# Substitutions in a minibinder against a Paenibacillus YgiT-type zinc finger protein

Target sequence: MSVKACVMCGSTNLKKVDIDYPLESDSVKSLKIPATKCCHCGEEYINGREVKVIEQIVKTLNEQAVGA

Starting minibinder: NHPSPAEIRRIIRRDRRKIRIAFRALRAGRIHVINAHRIVHRIDFTINRLLRTTRSRRLRRALRRLRRFLRRLQRLVRRLRREAEAEEGLQNN

Structure prediction before any mutation:
């Protein structure tokens, strides 16, 4: 679900940023993922597509660790 | 390095408003559950930090009330995550 205006403050002054998202994995500790940041209040939002990608990466990494 | 009582009251008011907005937005489908989860985590961290450093009984009671309110949002986040995981399991079969 994409963010069109900041849910917290209503501002439409939004920008794309990269955030460090920690992973539930022993091998890879974090990923840089795109997010939308409100320039007014600073709140950062991750969209659902990025969440699905992260979950698949974690699943793949955990399957490799178990196989080792 | 601890905030004044006035600043703590401002934080409580700001975070109460954030919880209310996040709760309504999440129920309306206006934000993804992961973003509400991140909001819960940050506010919980702030509350616990303030409880460790604040000696005022009045402010501590206000912080505990805020935490109870936060837990309502947290329960909704947890329920929606369970529902999403169950739906994904059905799609993967």
């Amino acid at each position: 679900m994409s963010v069109k205006a900041c849910v917290m403050c209503g501002s439409t002054n939004l920008k794309k940023v990269d955030i460090d998202y920690p992973l539930e994995s022993d091998s890879v500790k974090s990923l840089k993922i795109p997010a939308t940041k409100c320039c007014h209040c600073g709140e950062e939002y991750i969209n659902g597509r990025e969440v699905k990608v992260i979950e698949q990466i974690v699943k793949t990494l955990n399957e490799q660790a178990v196989g080792a | 390095n601890h905030p004044s009582p006035a600043e703590i009251r401002r934080i409580i008011r700001r975070d109460r408003r954030k919880i209310r907005i996040a709760f309504r937005a999440l129920r309306a489908g206006r934000i993804h559950v992961i973003n509400a989860h991140r909001i819960v985590h940050r506010i919980d961290f702030t509350i616990n930090r303030l409880l460790r450093t604040t000696r005022s009984r009045r402010l501590r009671r206000a912080l505990r009330r805020l935490r109870r309110f936060l837990r309502r949002l947290q329960r909704l986040v947890r329920r929606l995550r369970r529902e999403a995981e169950a739906e994904e399991g059905l799609q993967n079969n």

All structures and outcomes described here come from computational prediction, and real binding may differ.

## Asn35 to His, Arg38 to Phe, Arg42 to Lys

In the binder's second helix, Asn35 touched target Tyr45 and Ile46, while Arg38 and Arg42 formed salt bridges with target Glu44 and Glu43, respectively. Predicted binding was stronger, and this candidate became the working design.

The pose shifted, with Phe38 settling against target Ile19, Tyr21, Glu44, Tyr45 and Ile46. His35 reached target Val3, and Lys42 kept the salt bridge. An aromatic ring plausibly suited this largely hydrophobic patch, though no substitution could be credited alone.

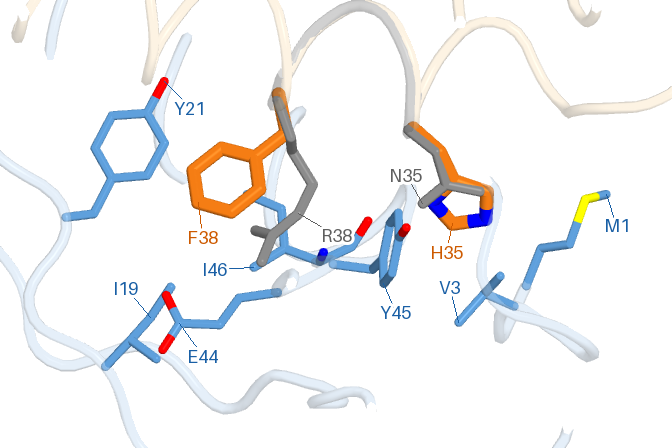
Arg38 to Phe and Asn35 to His near target Val3, Tyr21 and Ile46, with the old binder laid onto the new pose, old side chains gray, new ones orange and target residues blue. Each close-up shows one of several predicted models, with close polar atoms joined by dashes; the text follows the consensus of the predictions, so the two can differ.

## His37 to Met, Phe38 to Tyr, Arg81 to Asn

His37 touched target Val51, Phe38 covered the hydrophobic patch, and Arg81 in the third helix paired with target Glu55. The candidate was dropped, with much weaker predicted binding. It could not be placed reliably on the target, so the cause remained uncertain.

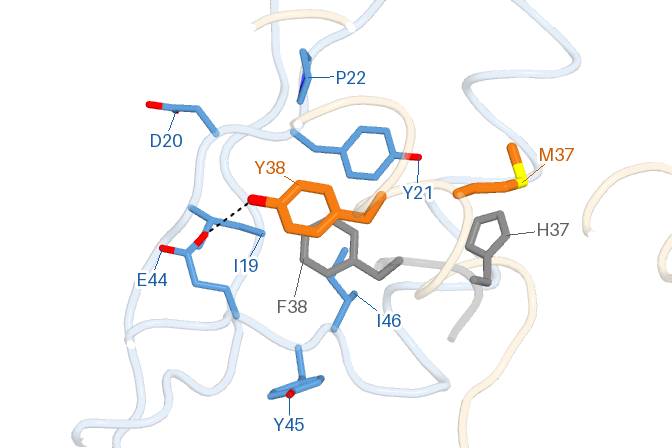
Phe38 to Tyr and His37 to Met near target Ile19, Tyr21 and Ile46.

## His32 to Leu, His37 to Val, Ile39 to Val

Loop residue His32 contacted target Met1, while His37 and Ile39 met target Val51 and Met8, respectively. Predicted binding fell sharply, and no trustworthy pose emerged. Both this candidate and the last had replaced His37, which cast suspicion on that change without isolating it.

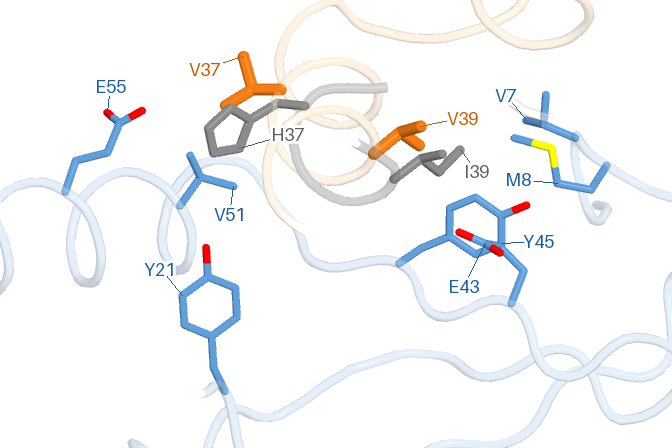
His37 to Val and Ile39 to Val near target Met8, Tyr21 and Val51.

## Ile34 to Tyr

Ile34, early in the second helix, lay against target Asn47, Gly48 and Val51. This substitution gave much stronger predicted binding and was carried forward.

Tyr34 retained the Gly48 and Val51 contacts. Binder Arg17 gained a hydrogen bond to the target backbone at Met8, while His35 lost one at Ile46. A flat ring may fit well over a glycine, but the contacts alone did not explain so large a gain.

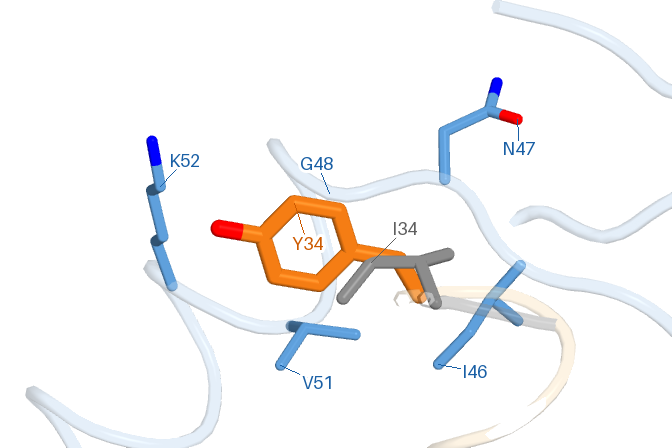
Ile34 to Tyr beside target Gly48 and Val51.

## Glu87 to Arg

Glu87, in the third helix, had no lasting contact with the target. Predicted binding was essentially unchanged, and Glu87 stayed. The arginine found no partner either, probably leaving the charge reversal too remote to matter.

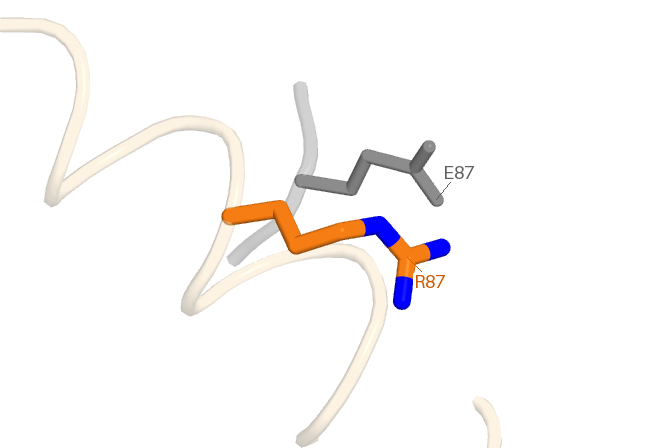
Glu87 to Arg, with no target residue close enough to show.

## Lys18 to Glu, Ile31 to Thr, His35 to Asn

Lys18, in the first helix, touched target Met8 and paired with target Glu43. Loop residue Ile31 met target Val7, and His35 contacted target Met1, Val3 and Tyr45. Much weaker predicted binding ruled this candidate out.

Glu18 put a negative charge beside Glu43, likely turning attraction into repulsion. Thr31 still touched Val7, but Asn35 lost Met1 and Val3, which may have added to the cost.

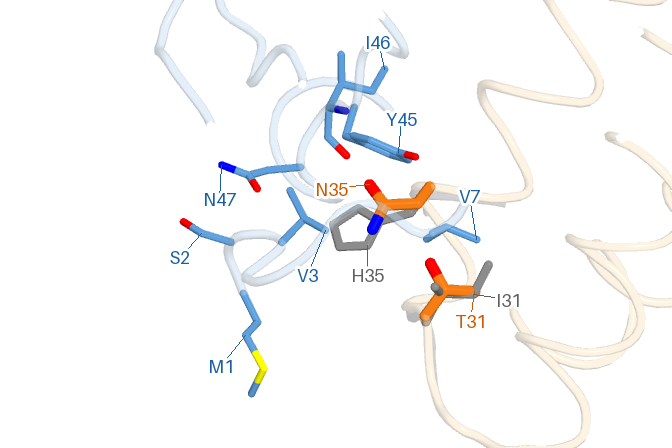
His35 to Asn and Ile31 to Thr near target Met1, Val3 and Val7.

## Ala25 to Lys, Lys42 to Arg, Phe45 to His

Ala25, in the first helix, grazed target Val7. In the second helix, Lys42 bound target Glu43 and the Glu44 backbone, and Phe45 rested on target Pro22. The working design stayed, as the candidate was predicted to bind far more weakly.

Lys25 reached Val7, Arg42 bridged both glutamates and His45 still met Pro22, but binder Ile21 lost Val7. More polar side chains may have suited these hydrophobic partners poorly.

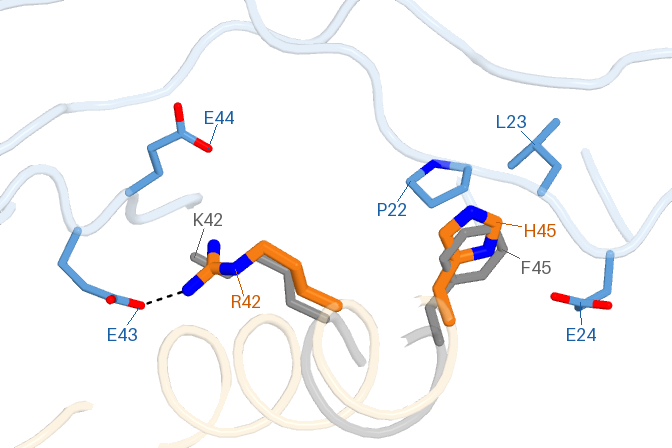
Lys42 to Arg and Phe45 to His near target Pro22, Glu43 and Glu44.

## Ala22 to Leu, Ser56 to Asp, Val77 to Ile

Ala22, in the first helix, only brushed target Met8. Ser56 in a loop and Val77 in the third helix had no steady partners. Predicted binding strengthened, and all three substitutions entered the working design.

Leu22 nestled against Met8, and binder His37 gained a hydrogen bond to target Tyr21. Asp56 and Ile77 remained out of contact, so fuller hydrophobic packing by the leucine was the likeliest explanation, although it was never tried alone.

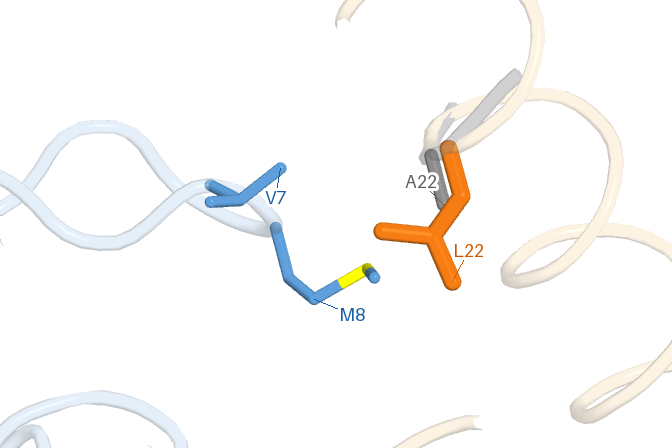
Ala22 to Leu beside target Val7 and Met8.

## Phe69 to Leu

Phe69, in the third helix, did not engage the target. The substitution made little difference to predicted binding and was not kept. Leucine also stayed clear of the target and presumably served the helix equally well.

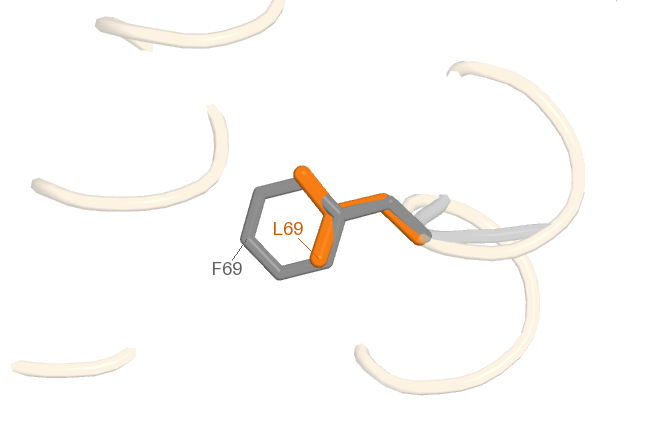
Phe69 to Leu, with no target residue near enough to draw.

## Arg52 to His

Arg52, late in the second helix, made glancing contact with target Glu24. Predicted binding held level, so the arginine remained. His52 lost the contact, suggesting that it had contributed little.

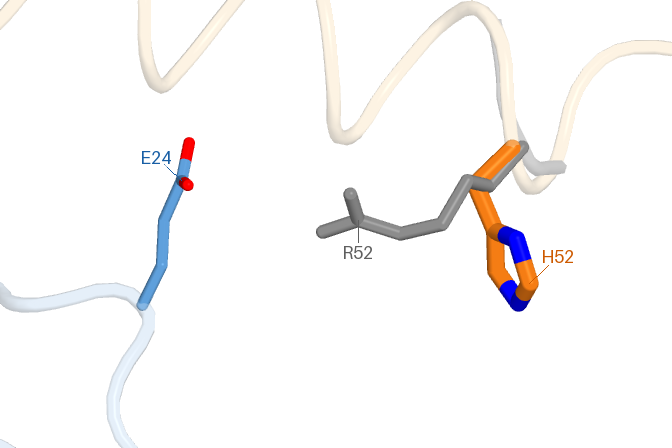
Arg52 to His near target Glu24.

## Phe45 to Tyr

Binder Phe45 lay against target Pro22 and Glu24. With predicted binding about the same, phenylalanine was retained. The tyrosine lost Glu24 but kept Pro22, so the ring's contact with proline was probably the more important one.

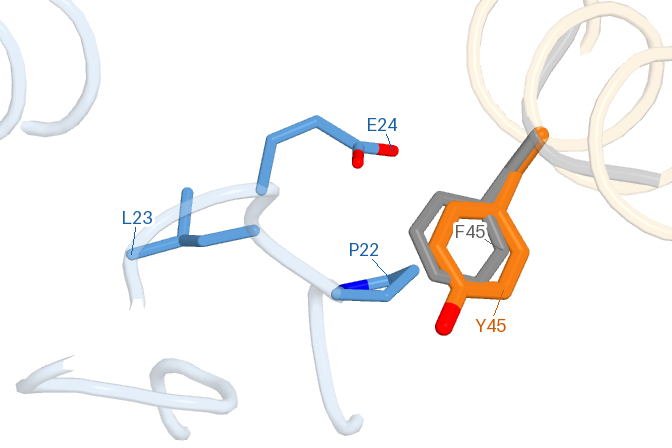
Phe45 to Tyr beside target Pro22 and Glu24.

## Arg30 to Lys, His35 to Gln, Phe38 to His

Loop residue Arg30 had no stable partner, His35 contacted target Met1 and Val3, and Phe38 occupied the hydrophobic patch. Predicted binding was far weaker, and the candidate was set aside.

Lys30 stayed out of contact. Gln35 and His38 kept their neighbors and added hydrogen bonds to target Asn47 and Glu44, respectively. Those bonds may not have repaid the cost of burying a more polar ring at position 38.

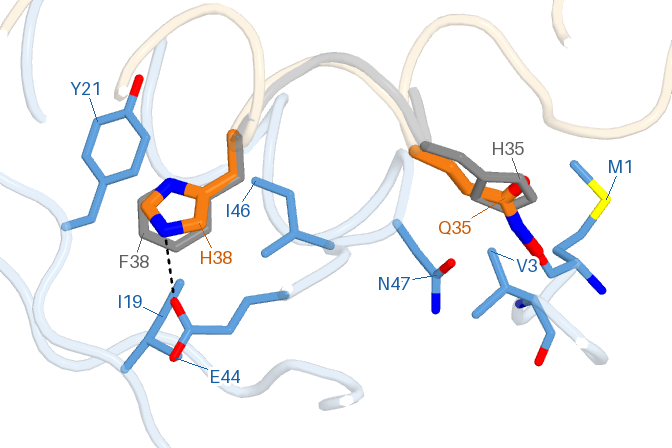
Phe38 to His and His35 to Gln near target Tyr21, Glu44 and Asn47.

## His41 to Pro

His41, midway along the second helix, touched target Tyr21 and Pro22, hydrogen bonding to the tyrosine and the proline's backbone. Proline made predicted binding much weaker and was rejected. No dependable pose was found, but proline cannot donate those hydrogen bonds and probably distorted the helix.

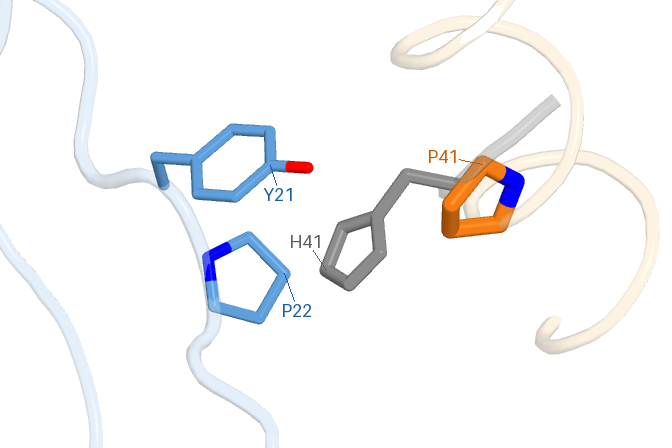
His41 to Pro beside target Tyr21 and Pro22.

## Tyr34 to Met, Phe38 to Ile, Phe45 to Val

Tyr34 covered target Gly48 and Val51, Phe38 the hydrophobic patch, and Phe45 target Pro22 and Glu24. A steep drop in predicted binding left the working design in place.

Met34 and Ile38 kept the same neighbors, but Val45 lost contact and binder Lys42 lost its salt bridge to target Glu43. Hydrophobicity alone seemed insufficient, with at least one site probably needing a broad ring.

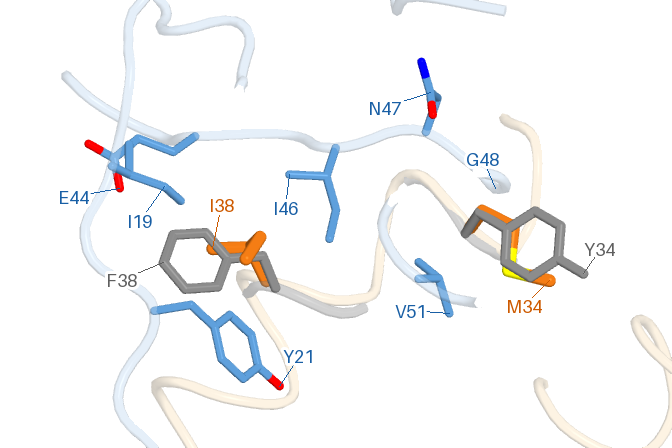
Phe38 to Ile and Tyr34 to Met near target Tyr21, Ile46 and Val51.

## Ala25 to Ile, Ile39 to Leu, His41 to Tyr

Ala25 skimmed target Val7, Ile39 touched target Met8, Glu43 and Tyr45, and His41 bonded to target Tyr21 and Pro22. This candidate had weaker predicted binding and was not adopted.

Leu39 kept its neighbors, but Tyr41 lost the hydrogen bond to Tyr21. Ile25 reached Val7 while binder Ile21 lost it, as had happened with Lys25, hinting that bulk at position 25 displaced a useful contact.

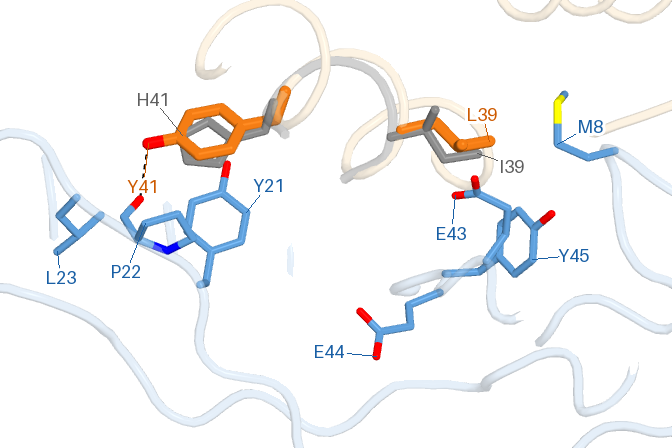
Ile39 to Leu and His41 to Tyr near target Met8, Tyr21 and Pro22.

## Arg81 to Asn

Arg81 formed a salt bridge with target Glu55. Predicted binding hardly moved, and the substitution was not kept. Asn81 made no steady contact, so the bridge appeared dispensable. This pointed to Met37 or Tyr38 as the likelier problem in the earlier candidate containing Asn81.

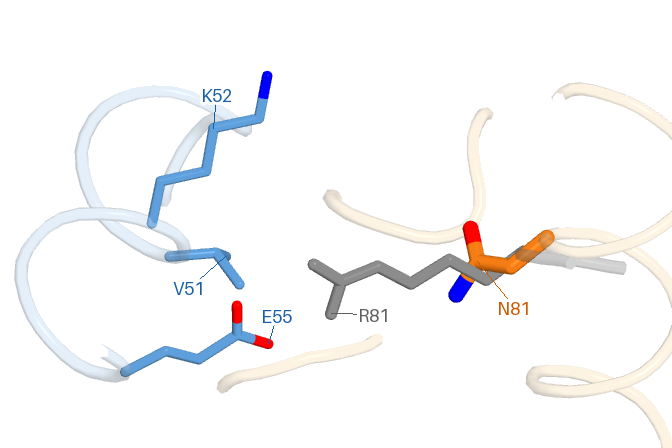
Arg81 to Asn near target Glu55.

## What the predictions favor

The best design carried His35, Phe38 and Lys42, then Tyr34, then Leu22, Asp56 and Ile77. It had a confidently modelled interface and much stronger predicted binding than the start.

Final minibinder: NHPSPAEIRRIIRRDRRKIRILFRALRAGRIHVYHAHFIVHKIDFTINRLLRTTRDRRLRRALRRLRRFLRRLQRLIRRLRREAEAEEGLQNN

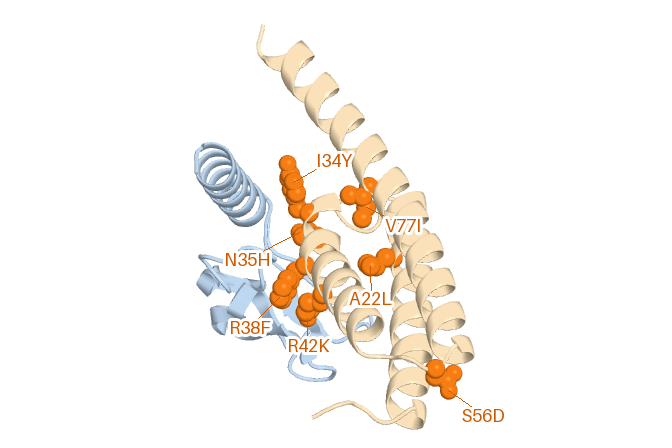
The final complex, with the target pale blue, the binder pale orange and side chains that differ from the start as orange spheres.

The predictions favored a second helix rich in rings: Tyr34 over target Gly48 and Val51, Phe38 against target Ile19, Tyr21 and Ile46, and Phe or Tyr at position 45 on target Pro22. Tyr34 was the only gain traced to a single substitution. The best design also placed His35 by target Met1 and Val3, and had His37 and His41 hydrogen bonding to target Tyr21.

Around that core, the predictions favored hydrophobic binder residues at 21, 22, 31 and 39 against target Val7 and Met8, and lysines at 18 and 42 facing target Glu43. They argued against proline at 41 and, less certainly because the substitutions came in groups, against an acid at 18, bulk at 25, replacing His37 or Phe38, and removing the ring at 45. Binder positions 52, 69, 81 and 87 tolerated the substitutions tried.